Target, the MTTase N-terminal domain of a probable threonylcarbamoyladenosine tRNA methylthiotransferase from Pyrococcus horikoshii: VKVYIENYGCARNRADGEIMAALLYLSGHEIVESPEESEIVVVNSCAVKDPTERKIARRIRELLDNGKKVIVTGCLPHVNPDVIDERVSAILGVKSIDRIVQAVEYAMR

Starting antibody Fv: VH: QVQLVQSGAEVKKPGASVKVSCKAFGYTSDVPPIHWVRQAPGQGLEWVGWIILISDIKRYAQKFQGRVTMTRDTSISTAYMELSRLRSDDTAVYYCARYDREGGEESVSWGQGTMVTVSS VL: DIQMTQSPSSVSASVGDRVTIACQASQYIRDLLNWYQQRPGKAPQLLIYKASSLQSGVPSRFSGSGSGTDFTLTINSLQPEDFATYYCQQRYNQRYTFGGGTKLEIK

Predicted starting complex, target first:
Amino acid sequence: VKVYIENYGCARNRADGEIMAALLYLSGHEIVESPEESEIVVVNSCAVKDPTERKIARRIRELLDNGKKVIVTGCLPHVNPDVIDERVSAILGVKSIDRIVQAVEYAMR
Amino acid sequence: QVQLVQSGAEVKKPGASVKVSCKAFGYTSDVPPIHWVRQAPGQGLEWVGWIILISDIKRYAQKFQGRVTMTRDTSISTAYMELSRLRSDDTAVYYCARYDREGGEESVSWGQGTMVTVSS
Amino acid sequence: DIQMTQSPSSVSASVGDRVTIACQASQYIRDLLNWYQQRPGKAPQLLIYKASSLQSGVPSRFSGSGSGTDFTLTINSLQPEDFATYYCQQRYNQRYTFGGGTKLEIK
């Protein structure tokens, strides 16, 4: 499936995005360069402060409203899962990014 | 279909703890959250919390914060709910449940329930 | 937490009657409300999701409506198997609170 990875946060968070991209590529999925090209968007986020949290939460809602399936990864789920829209297909914490293939396969259902 | 199988009934004394298990079967069975819901005899449904098996992310209802602990064992696709400092009003059937979305249709799978009786 | 208020707490009705059950959320929840039926000694079963969408296999005499804060479950032409307890549940946030329930009894 076509997957776009949208990274928010620090260099560590971007490195995790690269790991997830590599795992998805090796499993036969395609990493695309824009959310418009994708079926699934991985929002890889590390919420540091409220304005950033609200921005990410709104972005998740926008993607869902536009018919994208969304997987949320990173530290936002540990910090404040309450802001994550109920419609997201899966949520992965920072120590579970290696499970991104299972999350994508679930979302495809 | 996701199947959820819970541990058997428990009888406990006030002040003790109880740990209820919920095993999930099926492909990608550990991706969505496992919810815990309880129901005291003759009473309504009460949401206790949820845990994601694949990522160990969890949320508890405020009423149970400090007394409930949810854990998991990903190798056997099992969620656990532990309730401590039990009181007689914790007597209830405890259900695990999983909410799924497939092709836009929602569904809910329930475990069979675990009766926990707290009596002196 | 979002509080869910159901009314009435119980209702007596006859086979063939039309029954309406109300559920009110303490804040805006869009259409993210589920309705459940529970028979004695059984786990709850999903009837309606997203306020108005019938779960597969649920008879068409059940319908749901509403959005925002006010929601309604309607049962047209009650059947003997419909005598049960009904719960609403919000799914707007990651805290899935239930209403207090409505017991539907045979008159």
């Amino acid at each position: 499936v076509k997957v776009y990875i949208e990274n928010y946060g620090c260099a560590r968070n971007r490195a995790d995005g690269e790991i997830m991209a590599a795992l998805l590529y090796l499993s036969g999925h395609e990493i695309v360069e824009s959310p418009e090209e994708s079926e699934i968007v991985v929002v890889n986020s590390c919420a540091v402060k409220d304005p950033t949290e609200r921005k990410i939460a709104r972005r998740i809602r926008e993607l869902l409203d536009n018919g994208k399936k969304v997987i949320v990864t990173g530290c936002l789920p540990h910090v404040n899962p309450d802001v994550i829209d109920e419609r997201v297909s899966a949520i992965l914490g920072v120590k579970s990014i290696d499970r991104i293939v299972q999350a994508v396969e679930y979302a495809m259902r | 279909q996701v199947q959820l199988v819970q541990s058997g009934a428990e009888v406990k004394k006030p002040g003790a703890s109880v740990k209820v298990s919920c095993k999930a079967f099926g492909y990608t069975s550990d991706v969505p959250p496992i919810h815990w819901v309880r129901q005291a005899p003759g009473q309504g449904l009460e949401w206790v919390g949820w845990i994601i098996l694949i990522s160990d992310i969890k949320r508890y209802a405020q009423k149970f914060q400090g007394r409930v602990t949810m854990t998991r064992d990903t190798s056997i696709s099992t969620a656990y709910m532990e309730l401590s400092r039990l009181r007689s009003d914790d007597t209830a059937v405890y259900y695990c449940a999983r909410y799924d979305r497939e092709g836009g249709e929602e569904s809910v799978s329930w475990g069979q329930g675990t009766m926990v009786t707290v009596s002196s | 937490d979002i509080q869910m208020t159901q009314s009435p707490s119980s209702v007596s009705a006859s086979v063939g009657d039309r029954v309406t059950i109300a559920c009110q959320a303490s804040q805006y929840i869009r259409d993210l409300l589920n309705w459940y039926q529970q028979r004695p000694g059984k786990a709850p079963q999903l009837l309606i999701y997203k306020a108005s969408s019938l779960q597969s296999g649920v008879p068409s005499r059940f319908s749901g409506s509403g959005s925002g804060t006010d929601f309604t479950l309607t049962i047209n032409s009650l059947q003997p198997e419909d005598f049960a307890t009904y719960y609403c549940q919000q799914r707007y946030n990651q805290r899935y609170t239930f209403g207090g329930g409505t017991k539907l009894e045979i008159k």

The target site combines nonpolar surface (Pro77, Pro81, Ile91, Leu92, Tyr106) with acidic residues (Asp82, Asp85, Glu86) and basic ones (Arg87, Arg99, Arg109). Binder residues are marked VH or VL, and unmarked residues are the target's. Numbering is sequential along each chain. All structures and outcomes here are computed predictions, untested by experiment. Each mutant is built on and compared with the current lead, initially the starting Fv.

Q: VH Tyr27 hydrogen-bonds to Glu105, and VH Ile57 rests against Pro77 and His78. Is VH p.Tyr27Asn with VH p.Ile57Thr a predicted improvement or a regression?

A: A large regression, with no reliable binding pose. Both side chains shrink and may give up useful contact, but their effects cannot be separated.

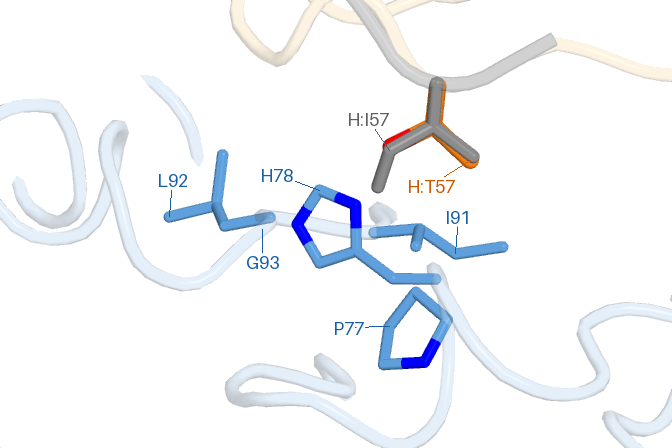
VH p.Ile57Thr is overlaid on the lead's pose near Pro77 and His78, with the old side chain gray, the new orange and target residues blue. Throughout, dashed lines are the polar contacts of just the one model drawn; a bond that most other predictions lack is treated as absent in the text.

Q: Which direction does predicted binding move with VH p.Ile57Trp alone, at that same Pro77 and His78 contact?

A: Sharply downward. No dependable pose emerges, perhaps because the indole is too bulky for the space isoleucine fills.

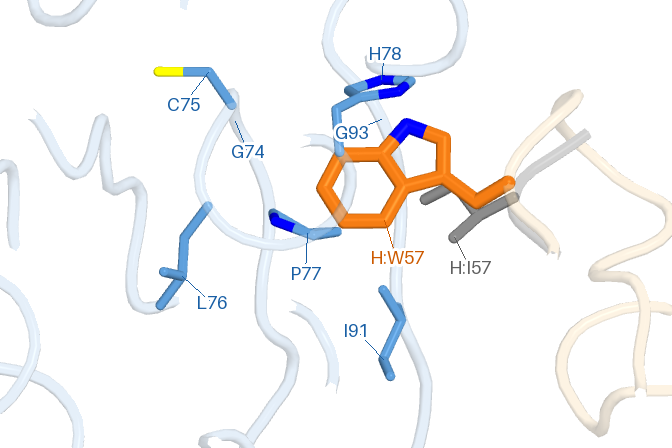
VH p.Ile57Trp is overlaid on the lead's pose near Pro77, His78 and Ile91.

Q: If VH p.Tyr27Trp replaces the hydrogen-bond partner of Glu105, does modelled binding go down?

A: Yes, it drops steeply, and the Fv's placement becomes uncertain. Tyrosine's shape or hydroxyl may matter, since another aromatic ring does not suffice.

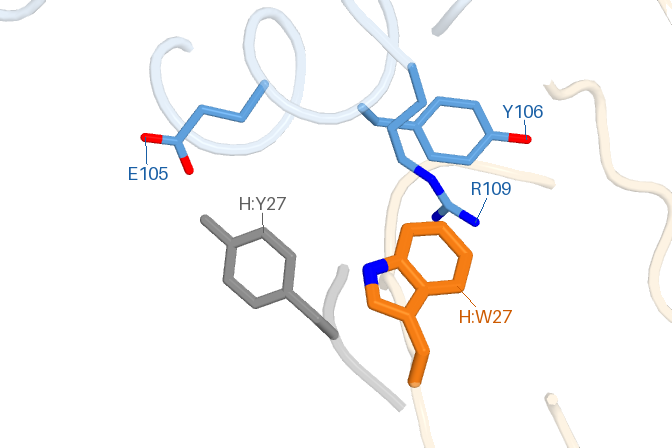
VH p.Tyr27Trp is overlaid on the lead's pose near Glu105, Tyr106 and Arg109.

Q: VH Val31 touches Gln102 and Tyr106, while VH Arg101 pairs with Glu86 and hydrogen-bonds to the Arg87 backbone. Does VH p.Val31Phe with VH p.Arg101Lys improve or worsen predicted binding?

A: It improves, and this mutant becomes the current lead. Phenylalanine keeps both contacts and adds Ala103. Lysine retains the salt bridge and bonds to the Glu86 backbone instead. Fuller coverage of the target helix may outweigh three polar links lost elsewhere, though neither substitution is tested alone.

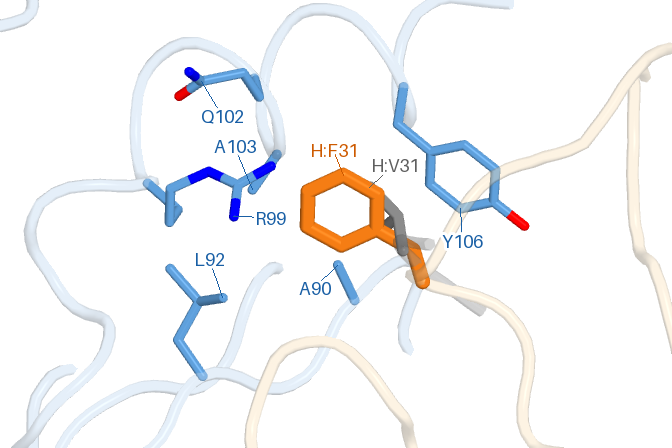
VH p.Val31Phe is shown with Gln102, Ala103 and Tyr106.

Q: VH Lys101 now engages both the side chain and backbone of Glu86. Which way does computed binding move with VH p.Lys101Glu?

A: Downward. Glutamate finds no lasting contact, the pose shifts, and VL Arg91 also loses its salt bridge to Glu86. Repulsion between the carboxylates is a likely cause.

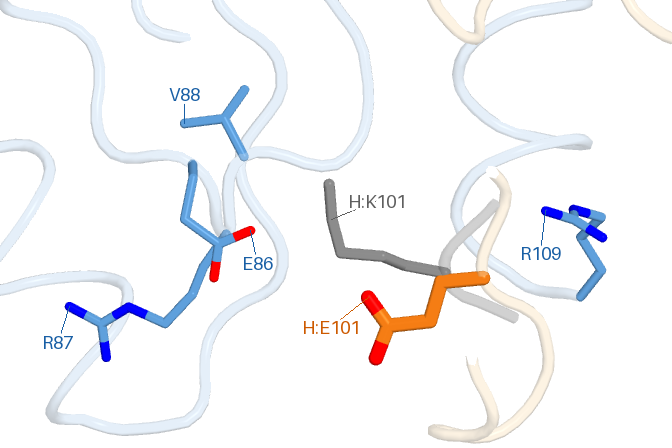
VH p.Lys101Glu is shown with Glu86, Arg87 and Arg109.

Q: VL Ser53 has no consistent target contact. Does predicted binding fall with VL p.Ser53Thr?

A: No, it holds about steady, and serine stays. Threonine makes no regular contact either, which probably explains the indifference.

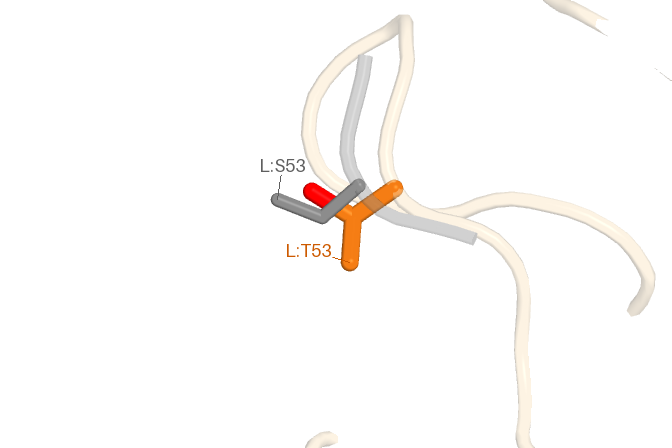
VL p.Ser53Thr is shown with no target residue close enough to draw.

Q: VH Ser55 lies against Leu92, and VL Arg30 forms a salt bridge with Asp85 while sitting near Arg87. Is VH p.Ser55Trp with VL p.Arg30Glu a predicted gain or a loss?

A: A large loss, leaving no convincing pose. Tryptophan may crowd the target, glutamate may repel Asp85, or both.

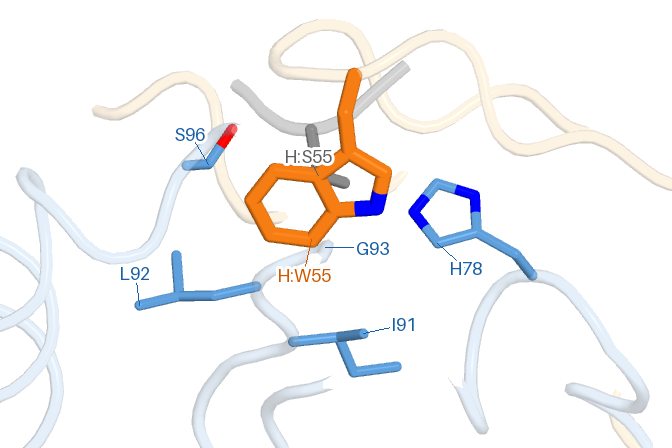
VH p.Ser55Trp is shown with Ile91, Leu92 and Gly93.

Q: Where does modelled binding go when VH p.Ser55Ala alone alters the contact with Leu92?

A: Far downward, again without a reliable pose. Only a hydroxyl is removed, which suggests that polarity matters here, although serine's contact in the current lead does not explain so large an effect.

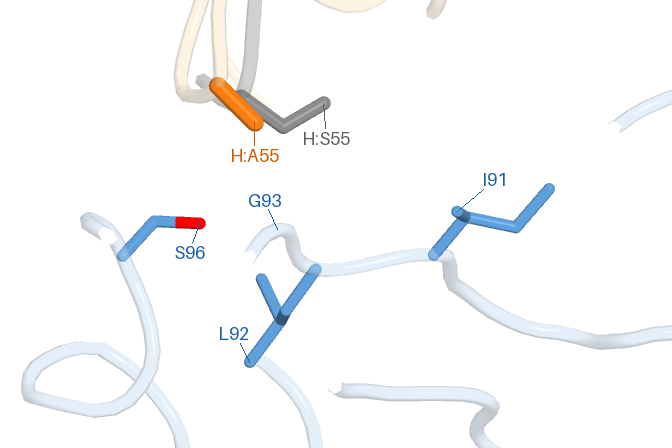
VH p.Ser55Ala is overlaid on the lead's pose near Leu92, Gly93 and Ser96.

Q: VH Phe31 covers Gln102, Ala103 and Tyr106, and VH Ile54 leans on Arg99. Does predicted binding decline with VH p.Phe31Trp plus VH p.Ile54Asp?

A: Yes, greatly. The Fv adopts a different pose, with tryptophan on Glu18, Ala21, Ala22 and Tyr25 and aspartate lacking a stable partner. Either the added bulk or the lost nonpolar contact could disfavor the original site.

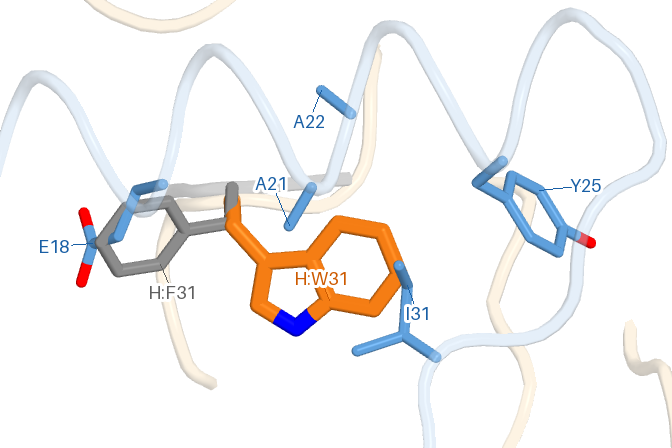
VH p.Phe31Trp is shown near Glu18, Ala21, Ala22 and Tyr25, with the lead overlaid on the mutant's pose.

Q: VH Pro32 sits against Tyr106, and VH Lys101 holds Glu86. Is VH p.Pro32Ile with VH p.Lys101Arg a computed improvement or a regression?

A: A large regression. Isoleucine still meets Tyr106, and arginine pairs with Glu86 while touching Arg87 and bonding to its backbone. These contacts do not explain the drop.

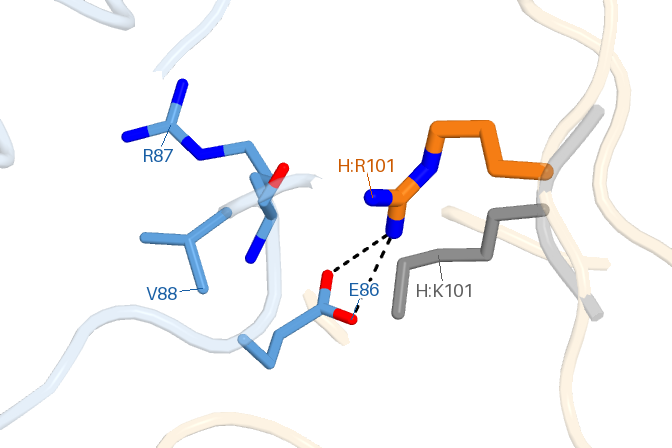
VH p.Lys101Arg is shown with Glu86, Arg87 and Val88.

Q: Which direction does predicted binding take when VH p.Pro32Gln alone replaces that proline beside Tyr106?

A: It stays roughly flat, so proline is kept. Glutamine preserves the contact and adds hydrogen bonds to Tyr106 and the Ser89 backbone. Their benefit may be offset by the cost of ordering a flexible side chain and stripping away its water.

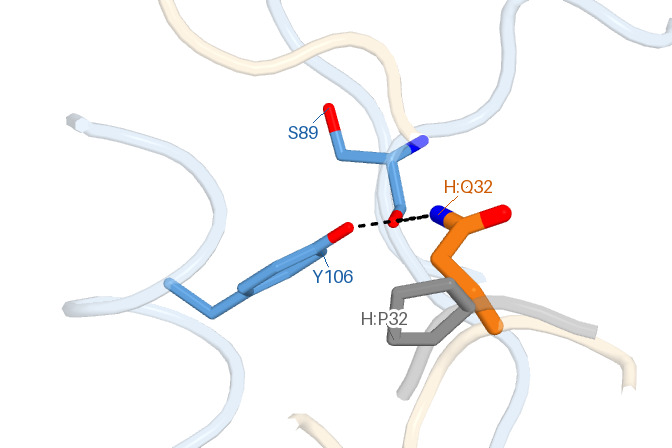
VH p.Pro32Gln is shown with Ser89 and Tyr106.

Q: VH Ser55 touches Leu92, whereas VL Gln55 has no regular target partner. Does modelled binding go down with VH p.Ser55Asp plus VL p.Gln55His?

A: No, it goes up, and both substitutions enter the current lead. Aspartate hydrogen-bonds to Ser96 and the backbones of Gly93 and Lys95, while histidine makes no lasting contact. Elsewhere, VH Phe31 reaches Arg99 and VH Asp100 pairs with Arg109, though two hydrogen bonds disappear. A carboxylate suits a loop offering amide and hydroxyl donors, so aspartate plausibly contributes, but its effect is not isolated.

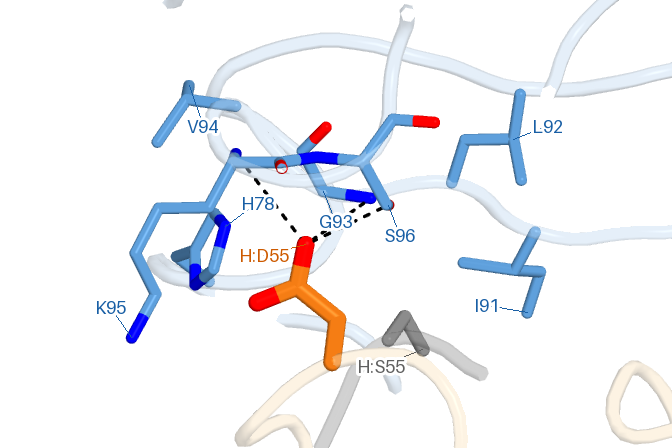
VH p.Ser55Asp is shown with Gly93, Lys95 and Ser96.

Q: VH Ile52 meets Ile91. Is VH p.Ile52Phe predicted to bind better or worse than the current lead?

A: Neither; it performs about on par and is not retained. The ring meets the same residue, so its extra size apparently adds little.

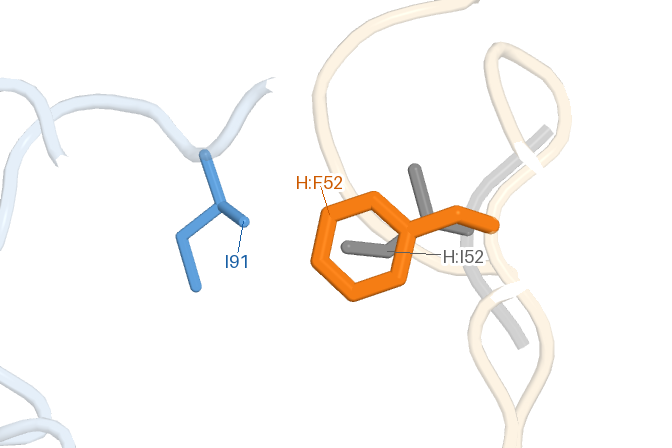
VH p.Ile52Phe is shown with Ile91.

Q: VH Asp55 bonds to Gly93, Lys95 and Ser96, and VL Leu32 just grazes Glu86. Which way does computed binding move with VH p.Asp55Tyr plus VL p.Leu32His?

A: Steeply downward, with no trustworthy pose. Tyrosine probably cannot reproduce aspartate's compact hydrogen-bond network, though histidine may also hurt.

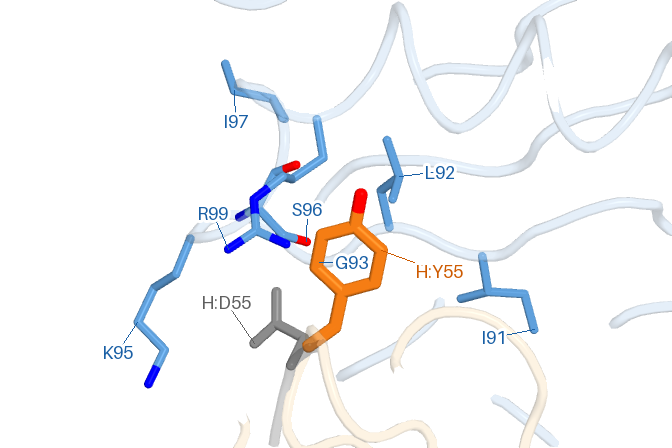
VH p.Asp55Tyr is overlaid on the lead's pose near Gly93, Lys95 and Ser96.

Q: VH Phe31 now nestles among Ala90, Leu92, Arg99, Gln102, Ala103 and Tyr106, while VH Asp55 grips the Gly93 loop. Does predicted binding drop with VH p.Phe31Met plus VH p.Asp55Thr?

A: Yes, by a lot. Methionine misses Ala90 and Leu92, threonine merely rests on Leu92, and VH Asp100 and VH Glu102 lose their salt bridges to Arg109. Shallower packing and missing loop bonds could both contribute.

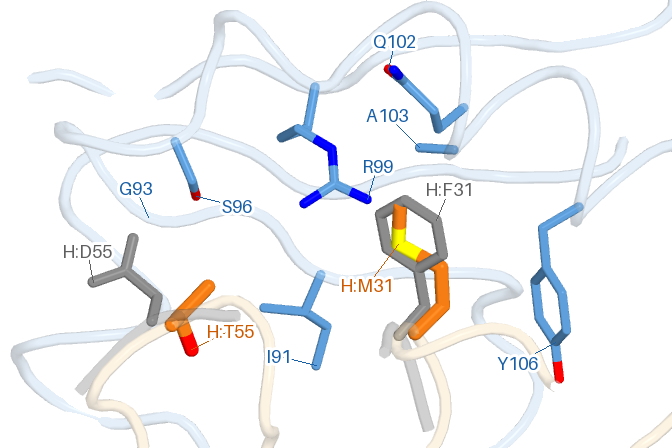
VH p.Phe31Met and VH p.Asp55Thr are shown with Gly93, Ser96, Arg99 and Tyr106.

Q: VH Phe31 fills that same pocket, and VL Gln94 hydrogen-bonds to the Ile84 backbone. Is VH p.Phe31Arg with VL p.Gln94Arg a predicted advance or a setback?

A: A major setback. VH Arg31 bonds to the Arg99 backbone but brings two positive charges together, and VL Arg94 bonds to the backbones of Ile84 and Asp85. VL Tyr96 gains a bond to Glu86, while several contacts with Tyr106 and Arg109 vanish. Trading aromatic packing for repulsion is a plausible cause, although the paired substitutions leave this open.

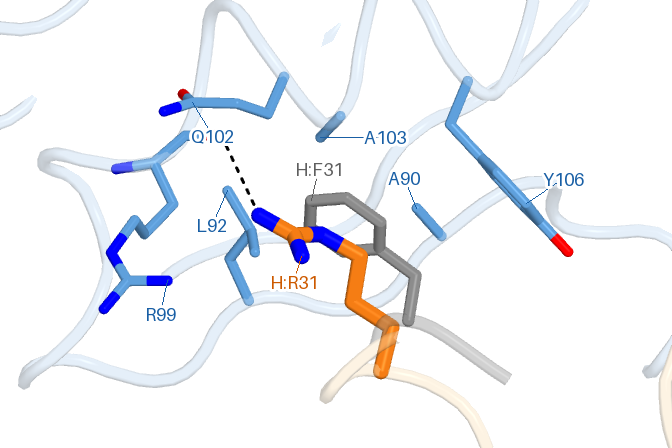
VH p.Phe31Arg is shown with Leu92, Arg99 and Tyr106.

Q: VL Tyr92 makes no persistent target contact. Which direction does modelled binding move with VL p.Tyr92Asp?

A: Upward, making this mutant the current lead. Aspartate has no persistent contact either, but VL Tyr96 gains a hydrogen bond to Glu86. The effect may be indirect, perhaps through an adjustment of their shared CDR-L3 loop.

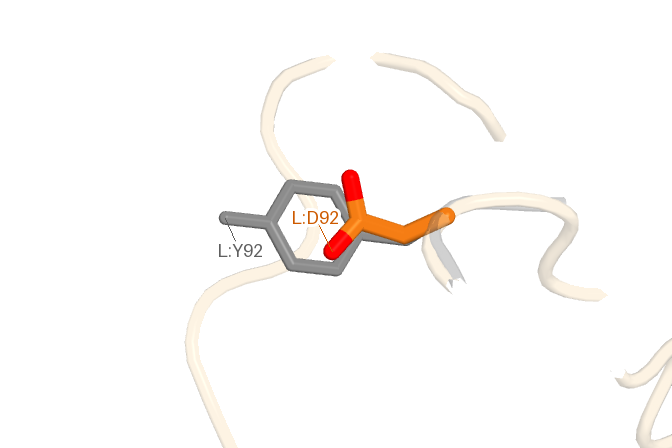
VL p.Tyr92Asp is shown with no target residue close enough to draw.

The best design overall carries VH p.Val31Phe, VH p.Ser55Asp, VH p.Arg101Lys, VL p.Gln55His and VL p.Tyr92Asp. It is predicted to bind far better than the starting Fv, with a confidently modelled interface.

Final Fv: VH: QVQLVQSGAEVKKPGASVKVSCKAFGYTSDFPPIHWVRQAPGQGLEWVGWIILIDDIKRYAQKFQGRVTMTRDTSISTAYMELSRLRSDDTAVYYCARYDKEGGEESVSWGQGTMVTVSS VL: DIQMTQSPSSVSASVGDRVTIACQASQYIRDLLNWYQQRPGKAPQLLIYKASSLHSGVPSRFSGSGSGTDFTLTINSLQPEDFATYYCQQRDNQRYTFGGGTKLEIK

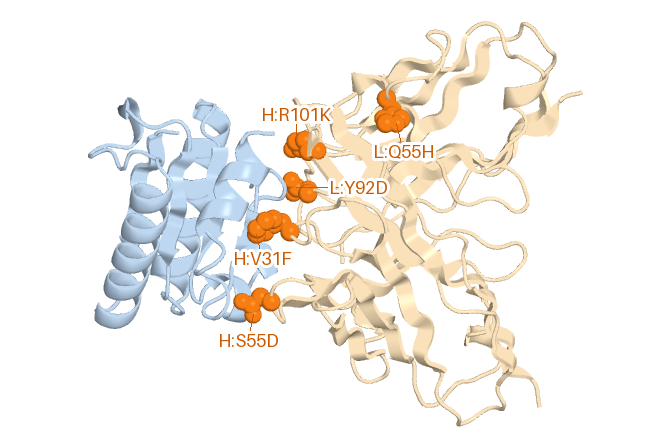
The final complex shows the target in pale blue and the binder in pale orange, with side chains that differ from the start as orange spheres.

Against this target, the predictions favor a phenyl ring at VH 31, between Leu92 and the helix bearing Tyr106, and a compact hydrogen-bond acceptor, aspartate, at VH 55 beside Gly93 and Ser96. Both arrive with a second substitution, so their individual worth is inferred. Nonpolar VH Trp50, VH Ile52 and VH Ile57 cover Pro81, Ile91 and Pro77, with phenylalanine tolerated at VH 52. Proline or glutamine serves at VH 32.

The favored charges complement the target's. VH Asp30 faces Arg99, and VH Asp100 and VH Glu102 face Arg109. VH Arg59, VL Arg30, VL Arg91 and VL Arg95 meet the acidic stretch from Asp82 to Glu86. Lysine is preferred to glutamate at VH 101, although its only final contact is a backbone hydrogen bond to Arg109, and aspartate helps at VL 92 without a stable contact of its own.

The predictions argue against tryptophan at VH 27 or VH 57, alanine at VH 55 and glutamate at VH 101. On the weaker evidence of paired substitutions, they also discourage aromatic residues or threonine at VH 55, and tryptophan, methionine or arginine at VH 31.